# Mutating a nanobody against archaeal ferredoxin:thioredoxin reductase

A cysteine at the end of a Cys-Pro-Cys motif marks this site on the target, an archaeal ferredoxin:thioredoxin reductase. Around it lie arginines, acidic side chains and a tryptophan.

Target sequence: MEEGKNFNENEVLKTFEDFTKSKDFTLNTDKERIELIVQGVLEHEEQYGLKYCPCRMTSGNFDEDLSLICPCNFKIQNNWKEIGECWCSLFIKRKE

Starting nanobody: EVQLVESGGGLVQAGGSLRLSCVASGIFLRYSHIAWYRQPPGNERDWVATIDHRSLRYADSVKGRFTVSRDNAKNTLYLQMNSLEPEDTATYYCWDRFDNIWGQGTLVTVSS

Predicted starting complex, target first:
């Protein structure tokens, strides 16, 4: 069942890729960064039950932590507004 | 809330060594992009070193003398500084690139 882990990573990656279709943002071109985040959300799902952002500590309060589910509402983040990246650098603004 | 707190600065003689710490809260350093900067008195901040998921990189002026390491269990980044020179005198800061957050800084003074 070791193949199941790689399959789950590929499914998550495909979901992120599909999420960016027809949007003004895309996945980061740094493949190692993408792989790290994909692995991180799967580890958090296994540990905490949902695909929480690996770049933030959960508070342990369910209602507050809903905002950490990946993909999050990154367009309201100051980091998105200032440099065009979500705080985990998974999604980036498309170049003009 | 994301916070970075530097410590370990002090007065040291030239040729000596010092280890700085940067303790993070609100984020996991394993997934972060953190840099060390320093600001000599009366000057602008200069890049010193960066650690991210791919690599450790150092400014030419500190290569071979400074080493960055990370302790994920303590969520702490270290800067080991060896063979210190008076030109290394500065306030040292850690910076979280993804959140654009700076620590308060820790002062290092290297006497001749």
């Amino acid at each position: 069942m070791e193949e199941g882990k790689n399959f789950n990573e590929n499914e998550v990656l495909k979901t992120f890729e599909d999420f960016t279709k027809s949007k003004d943002f895309t996945l980061n071109t740094d493949k190692e960064r993408i792989e790290l985040i994909v692995q991180g959300v799967l580890e958090h799902e296994e540990q905490y039950g949902l695909k929480y952002c690996p770049c933030r500590m959960t508070s342990g309060n369910f209602d507050e932590d809903l905002s950490l589910i990946c993909p999050c509402n990154f367009k309201i983040q100051n980091n998105w507004k200032e440099i065009g990246e979500c705080w985990c650098s998974l999604f980036i603004k498309r170049k003009e | 809330e994301v916070q970075l707190v530097e410590s370990g600065g002090g007065l040291v003689q030239a040729g000596g060594s010092l280890r700085l710490s940067c303790v993070a809260s609100g984020i996991f350093l394993r997934y972060s992009h953190i840099a060390w900067y320093r600001q000599p008195p009366g000057n602008e901040r200069d890049w010193v070193a960066t650690i991210d998921h791919r690599s450790l990189r150092y400014a030419d002026s500190v290569k071979g003398r400074f080493t960055v390491s990370r302790d994920n269990a303590k969520n702490t980044l270290y800067l080991q500084m060896n063979s210190l020179e008076p030109e290394d005198t500065a306030t040292y800061y850690c910076w979280d690139r993804f959140d654009n957050i700076w620590g308060q800084g820790t002062l290092v003074t290297v006497s001749s």

Every structure and binding effect here is computed, not measured. Numbering runs sequentially along each chain and follows no antibody scheme. Each mutant is made from, and compared with, the working design, meaning the best binder so far.

Mutant 1 combines Tyr31Thr and His33Tyr in CDR1. Tyr31 touches target Leu36, Gly40 and Pro54 and hydrogen-bonds to Glu43, while His33 has no steady partner. In the model, the pair renders the binder about as sticky as before. Thr31 trades the Glu43 bond for one to Pro54's backbone, perhaps an even exchange, and Tyr33 finds no lasting contact. Neither is kept.

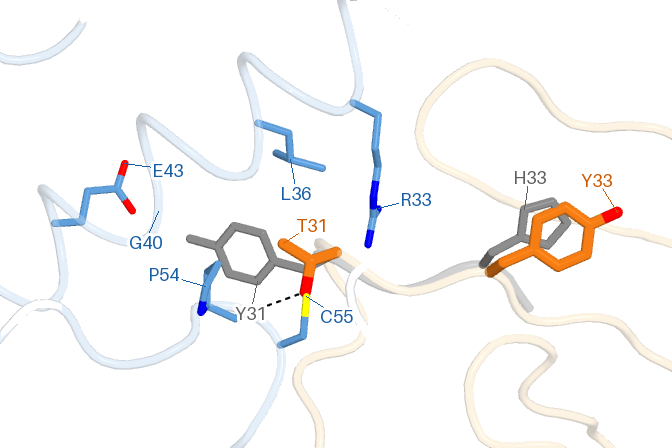
Tyr31Thr and His33Tyr near target Arg33, Glu43 and Pro54, with old side chains gray, new ones orange and target residues blue. Each close-up shows one of several predicted models, with close polar atoms joined by dashes; the text goes by what most predictions agree on, which may be fewer bonds.

Mutant 2 pairs Tyr31Thr with Asp99Asn in CDR3, where Asp99 forms a salt bridge with target Arg56. This variant is predicted to gain affinity and becomes the working design. Asn99 hydrogen-bonds to Arg56, and Thr31 to target Pro54's backbone. Binder Ile27 eases away from Arg56, while binder Phe28 settles against target Pro54 and Cys55, bonding backbone to backbone with the latter. That closer fit may explain the gain.

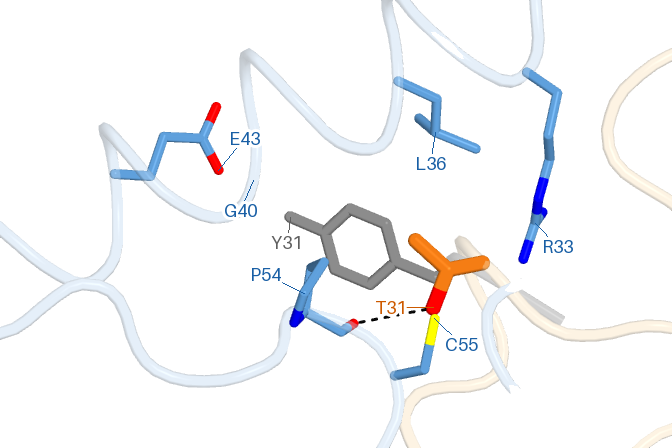
Tyr31Thr near target Leu36, Glu43 and Pro54.

Mutant 3 carries Phe28Ile and Thr31Leu in CDR1. Phe28 lies against target His44 and the Pro54–Met57 loop, and Thr31 against Leu36 and Pro54. Predicted affinity afterward: greatly reduced. No reliable complex emerges, so new contacts are unknown. Losing either a flat ring or a bonding hydroxyl could unseat CDR1.

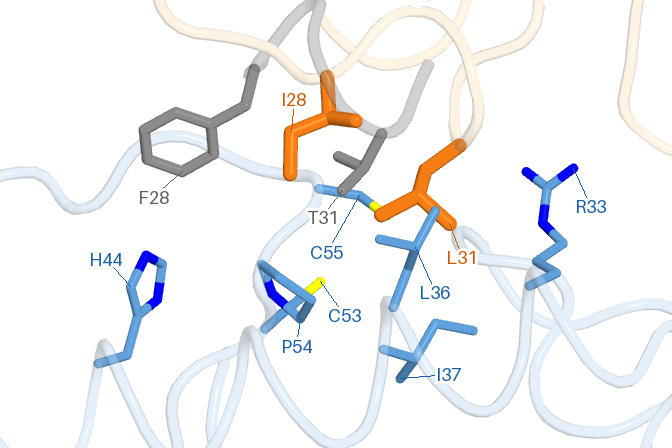
Phe28Ile and Thr31Leu near target Leu36, His44 and Pro54.

Mutant 4 joins Phe28Arg, beside the target's cysteine loop, to Phe98Ile in CDR3. Phe98 rests on target Arg33, Trp87 and Ser89. Together they leave the modelled binder far less sticky, without a dependable placement. Repulsion between binder Arg28 and target Arg56 is plausible, though the two mutations are not separated.

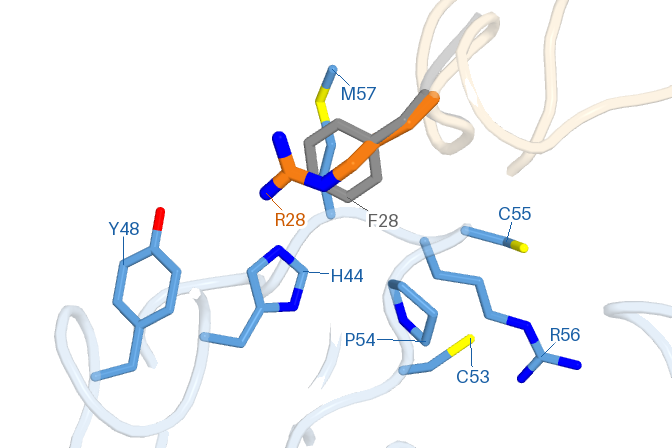
Phe28Arg near target His44, Arg56 and Met57.

Mutant 5 combines Thr31Leu with His53Asp in CDR2. Thr31 bonds to target Pro54, while His53 bonds to target Asp30 and touches Glu32, Arg33 and Leu36. The variant is expected to lose much affinity. Its position is uncertain, but aspartate would face two acidic residues, and leucine lacks threonine's hydroxyl.

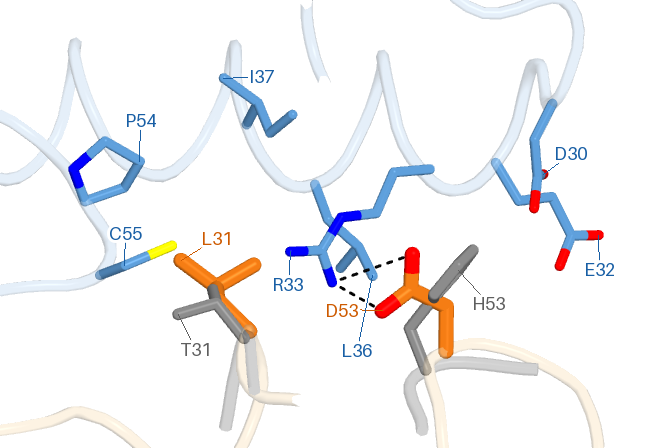
Thr31Leu and His53Asp near target Asp30, Glu32 and Pro54.

Mutant 6 makes Phe28Asp and Asn99Asp, replacing the ring on the target's cysteine loop and the amide bonded to its Arg56. Computed affinity: sharply reduced, with no trustworthy structure. Since the starting binder accommodates Asp99, suspicion falls on Asp28, a small charged group replacing a broad nonpolar surface.

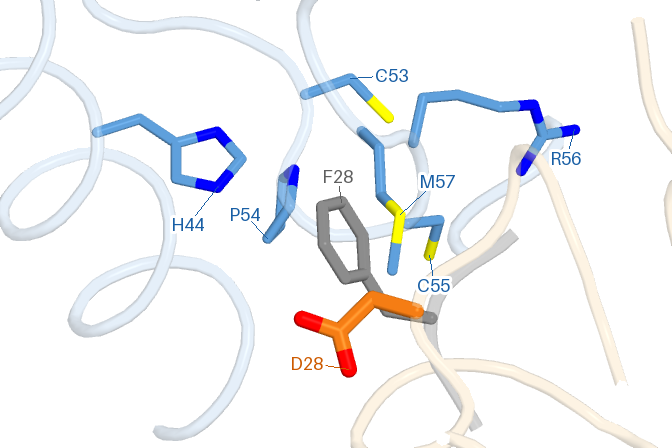
Phe28Asp near target His44, Cys55 and Met57.

Mutant 7 carries Ile27Lys in CDR1 and Arg97Ile in CDR3. Ile27 only grazes target Cys55, Arg56 and Met57, whereas Arg97 makes a salt bridge with target Glu85. The pair renders the binder far less sticky in the prediction, and its placement is unresolved. The missing bridge may be responsible, as may lysine's charge near Arg56.

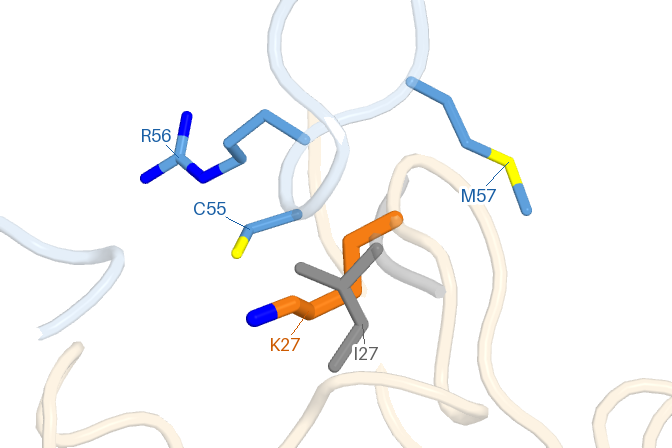
Ile27Lys, overlaid on the working design's pose, near target Cys55, Arg56 and Met57.

Mutant 8 combines His33Tyr and Phe98Ile. His33 has no steady contact, and Phe98 touches target Arg33, Trp87 and Ser89. This variant is predicted to gain substantial affinity, and both mutations enter the working design. Tyr33 now covers target Arg33 and Ser89, while Ile98 sits against Asn79 and Trp87. Neither brings a gain in its earlier pairing, so they may cooperate, the smaller isoleucine leaving room for tyrosine.

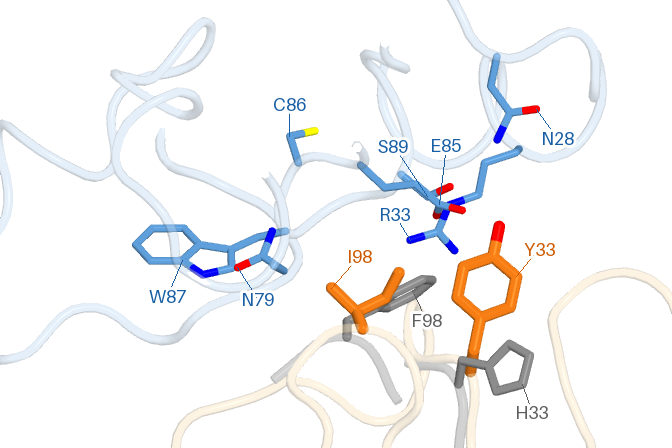
His33Tyr and Phe98Ile near target Arg33, Asn79, Trp87 and Ser89.

Mutant 9 makes Arg97Trp and Asn99Lys, replacing the partners of target Glu85 and Arg56. Modelled affinity: greatly reduced. Trp97 finds no stable contact, and Lys99 lies against target Trp87 instead. Binder Val2 and Ile98 also lose target Arg56 and Asn79, respectively. Giving up both polar links probably loosens CDR3.

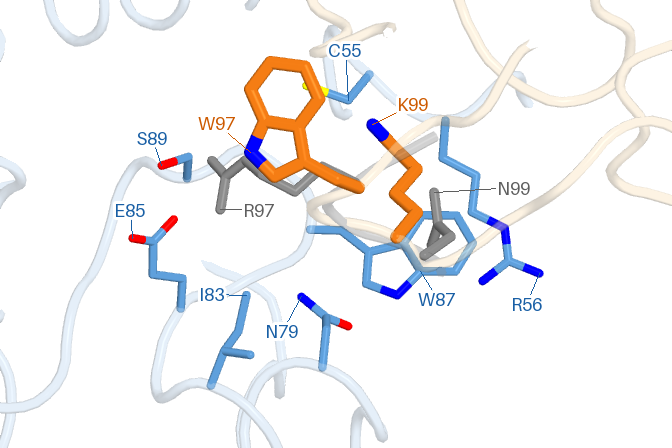
Arg97Trp and Asn99Lys near target Arg56, Glu85 and Trp87.

Mutant 10 carries Tyr33Ser and Ile98Leu. Tyr33 leans on target Arg33 and Ser89, and Ile98 on Asn79 and Trp87. These mutations make the modelled binder less sticky. Leu98 touches Trp87 and Ser89 and has a backbone hydrogen bond with Asn79, but Ser33 holds nothing steadily. The missing ring seems the likelier cost.

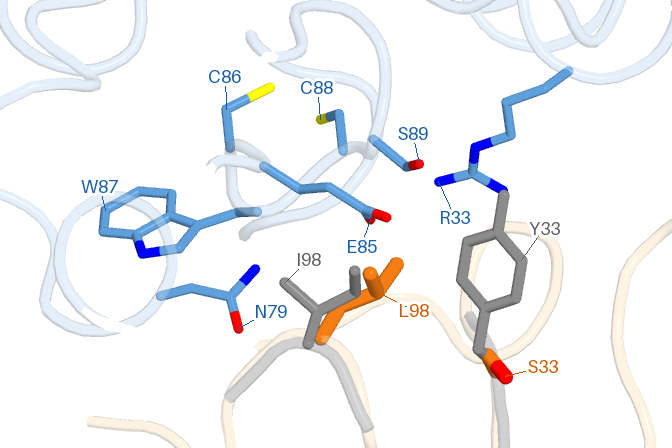
Tyr33Ser and Ile98Leu near target Arg33, Trp87 and Ser89.

Mutant 11 pairs Thr31Trp with Arg54His in CDR2. Thr31 sits against target Leu36 and Pro54, and binder Arg54 forms a salt bridge with target Asp30. The variant is expected to lose affinity heavily. No convincing complex results. Tryptophan may crowd its neighbours, and a mostly neutral histidine would replace the bridge poorly.

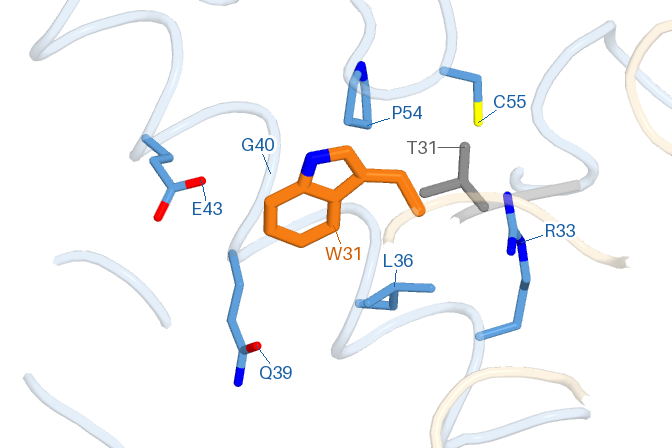
Thr31Trp near target Leu36, Gly40 and Pro54.

Mutant 12 combines Phe28Tyr with Leu56Ile in CDR2. Phe28 covers target His44 and the cysteine loop, while binder Leu56 has no steady target contact. Predicted affinity: improved, so both join the working design. Tyr28 preserves the ring's contacts and the backbone bond to target Cys55, and Ile56 remains unengaged. The contacts do not explain the gain.

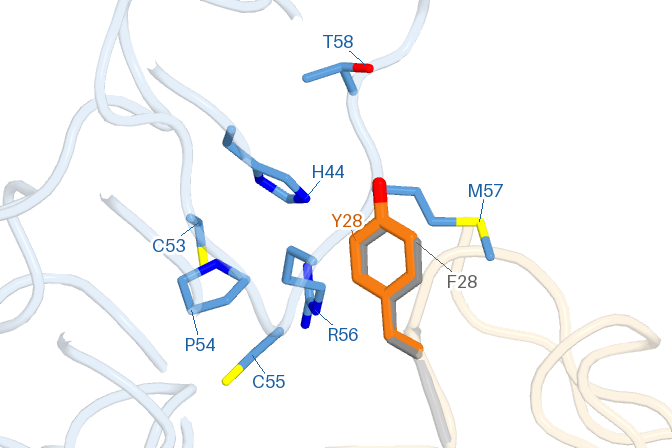
Phe28Tyr near target His44, Cys55 and Met57.

Mutant 13 makes Thr31Ile and Ile98Asp. Thr31 bonds to target Pro54, and Ile98 touches target Asn79 and Trp87. The pair renders the binder far less sticky by computation, with no reliable arrangement. Isoleucine keeps threonine's branching without its hydroxyl, and aspartate probably suits the nonpolar Trp87 ring poorly.

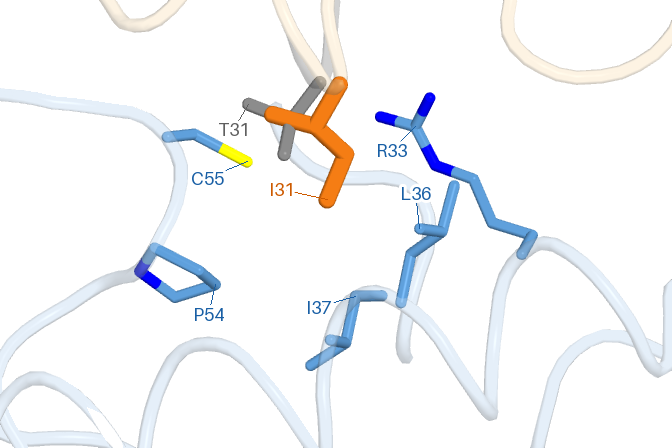
Thr31Ile near target Arg33, Leu36 and Pro54.

Mutant 14 carries Tyr28Arg and Tyr33Ile. Tyr28 lines the target's cysteine loop, while Tyr33 touches target Ser89 and now hydrogen-bonds to Arg33. This variant is predicted to lose much of its affinity and cannot be placed with confidence. Removing both rings likely strips away much of CDR1's packing.

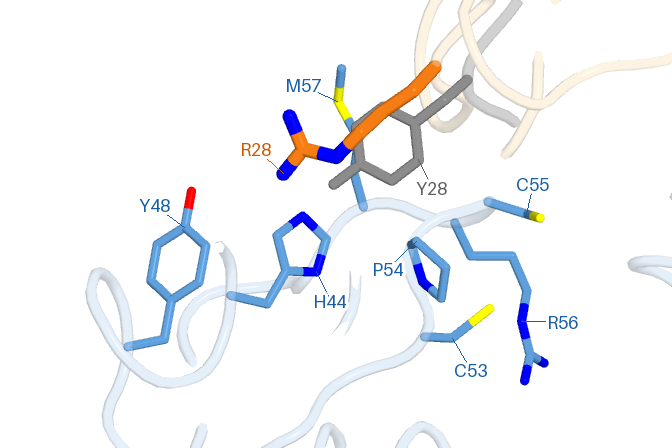
Tyr28Arg near target His44, Arg56 and Met57.

Mutant 15 combines Gly26Glu and Ile27Phe in CDR1. Gly26 bonds backbone to backbone with target Met57, and Ile27 skims the same loop. Expected affinity: sharply reduced. Both new residues merely brush the target, and the backbone bond disappears. Binder Tyr33 and Ile98 lose contacts too. Glycine may permit a backbone shape that the wider interface depends on.

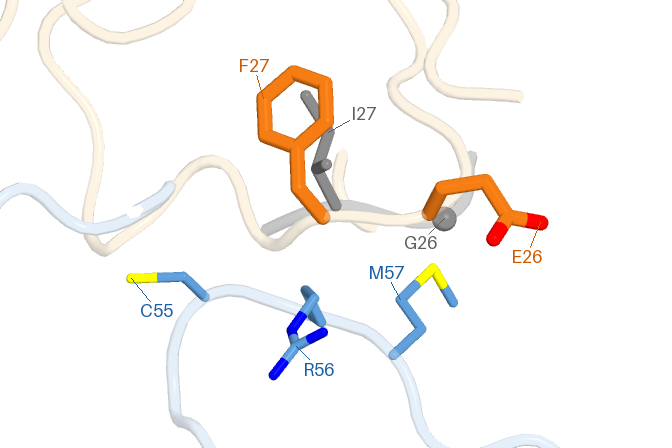
Gly26Glu and Ile27Phe near target Cys55, Arg56 and Met57.

Mutant 16 makes Ile27Val and Thr31Asp. Ile27 hardly meets the target, whereas Thr31 rests on its Leu36 and Pro54. The modelled binder becomes far less sticky, with no credible placement. Valine is a mild change, so the likelier cause is aspartate's charge beside nonpolar side chains and a backbone carbonyl.

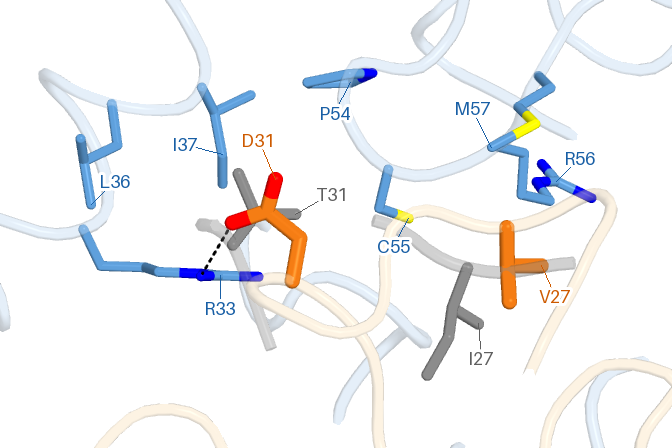
Ile27Val and Thr31Asp near target Leu36, Pro54 and Arg56.

The best design overall is mutant 12, carrying Phe28Tyr, Tyr31Thr, His33Tyr, Leu56Ile, Phe98Ile and Asp99Asn. It is predicted to bind far better than the starting nanobody, through a confidently modelled interface.

Final sequence: EVQLVESGGGLVQAGGSLRLSCVASGIYLRTSYIAWYRQPPGNERDWVATIDHRSIRYADSVKGRFTVSRDNAKNTLYLQMNSLEPEDTATYYCWDRINNIWGQGTLVTVSS

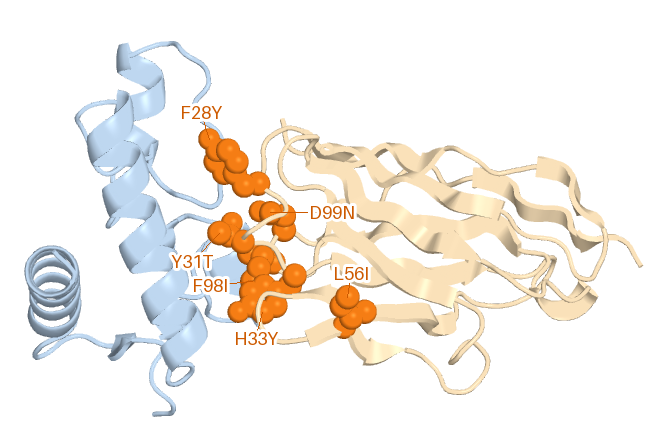
The final complex, with the target pale blue, the binder pale orange and side chains that differ from the start as orange spheres.

Against this target, the predictions favor an aromatic ring at binder position 28 on the cysteine loop, with Gly26 bonding to that loop's backbone. They favor threonine at 31, whose hydroxyl can reach target Pro54, and Tyr33 together with Ile98 to cover target Arg33, Ser89 and Trp87. Polar links complete the interface: binder His53 and Arg54 meet target Asp30 and Glu32, Arg97 meets target Glu85, and Asn99 meets target Arg56.

Because the mutations come in pairs, individual preferences remain inferences. The predictions argue against losing the rings at 28 and 33, placing charge at 28, 31 or 98, substituting leucine, isoleucine or tryptophan at 31, and removing the partners of the target's acidic residues.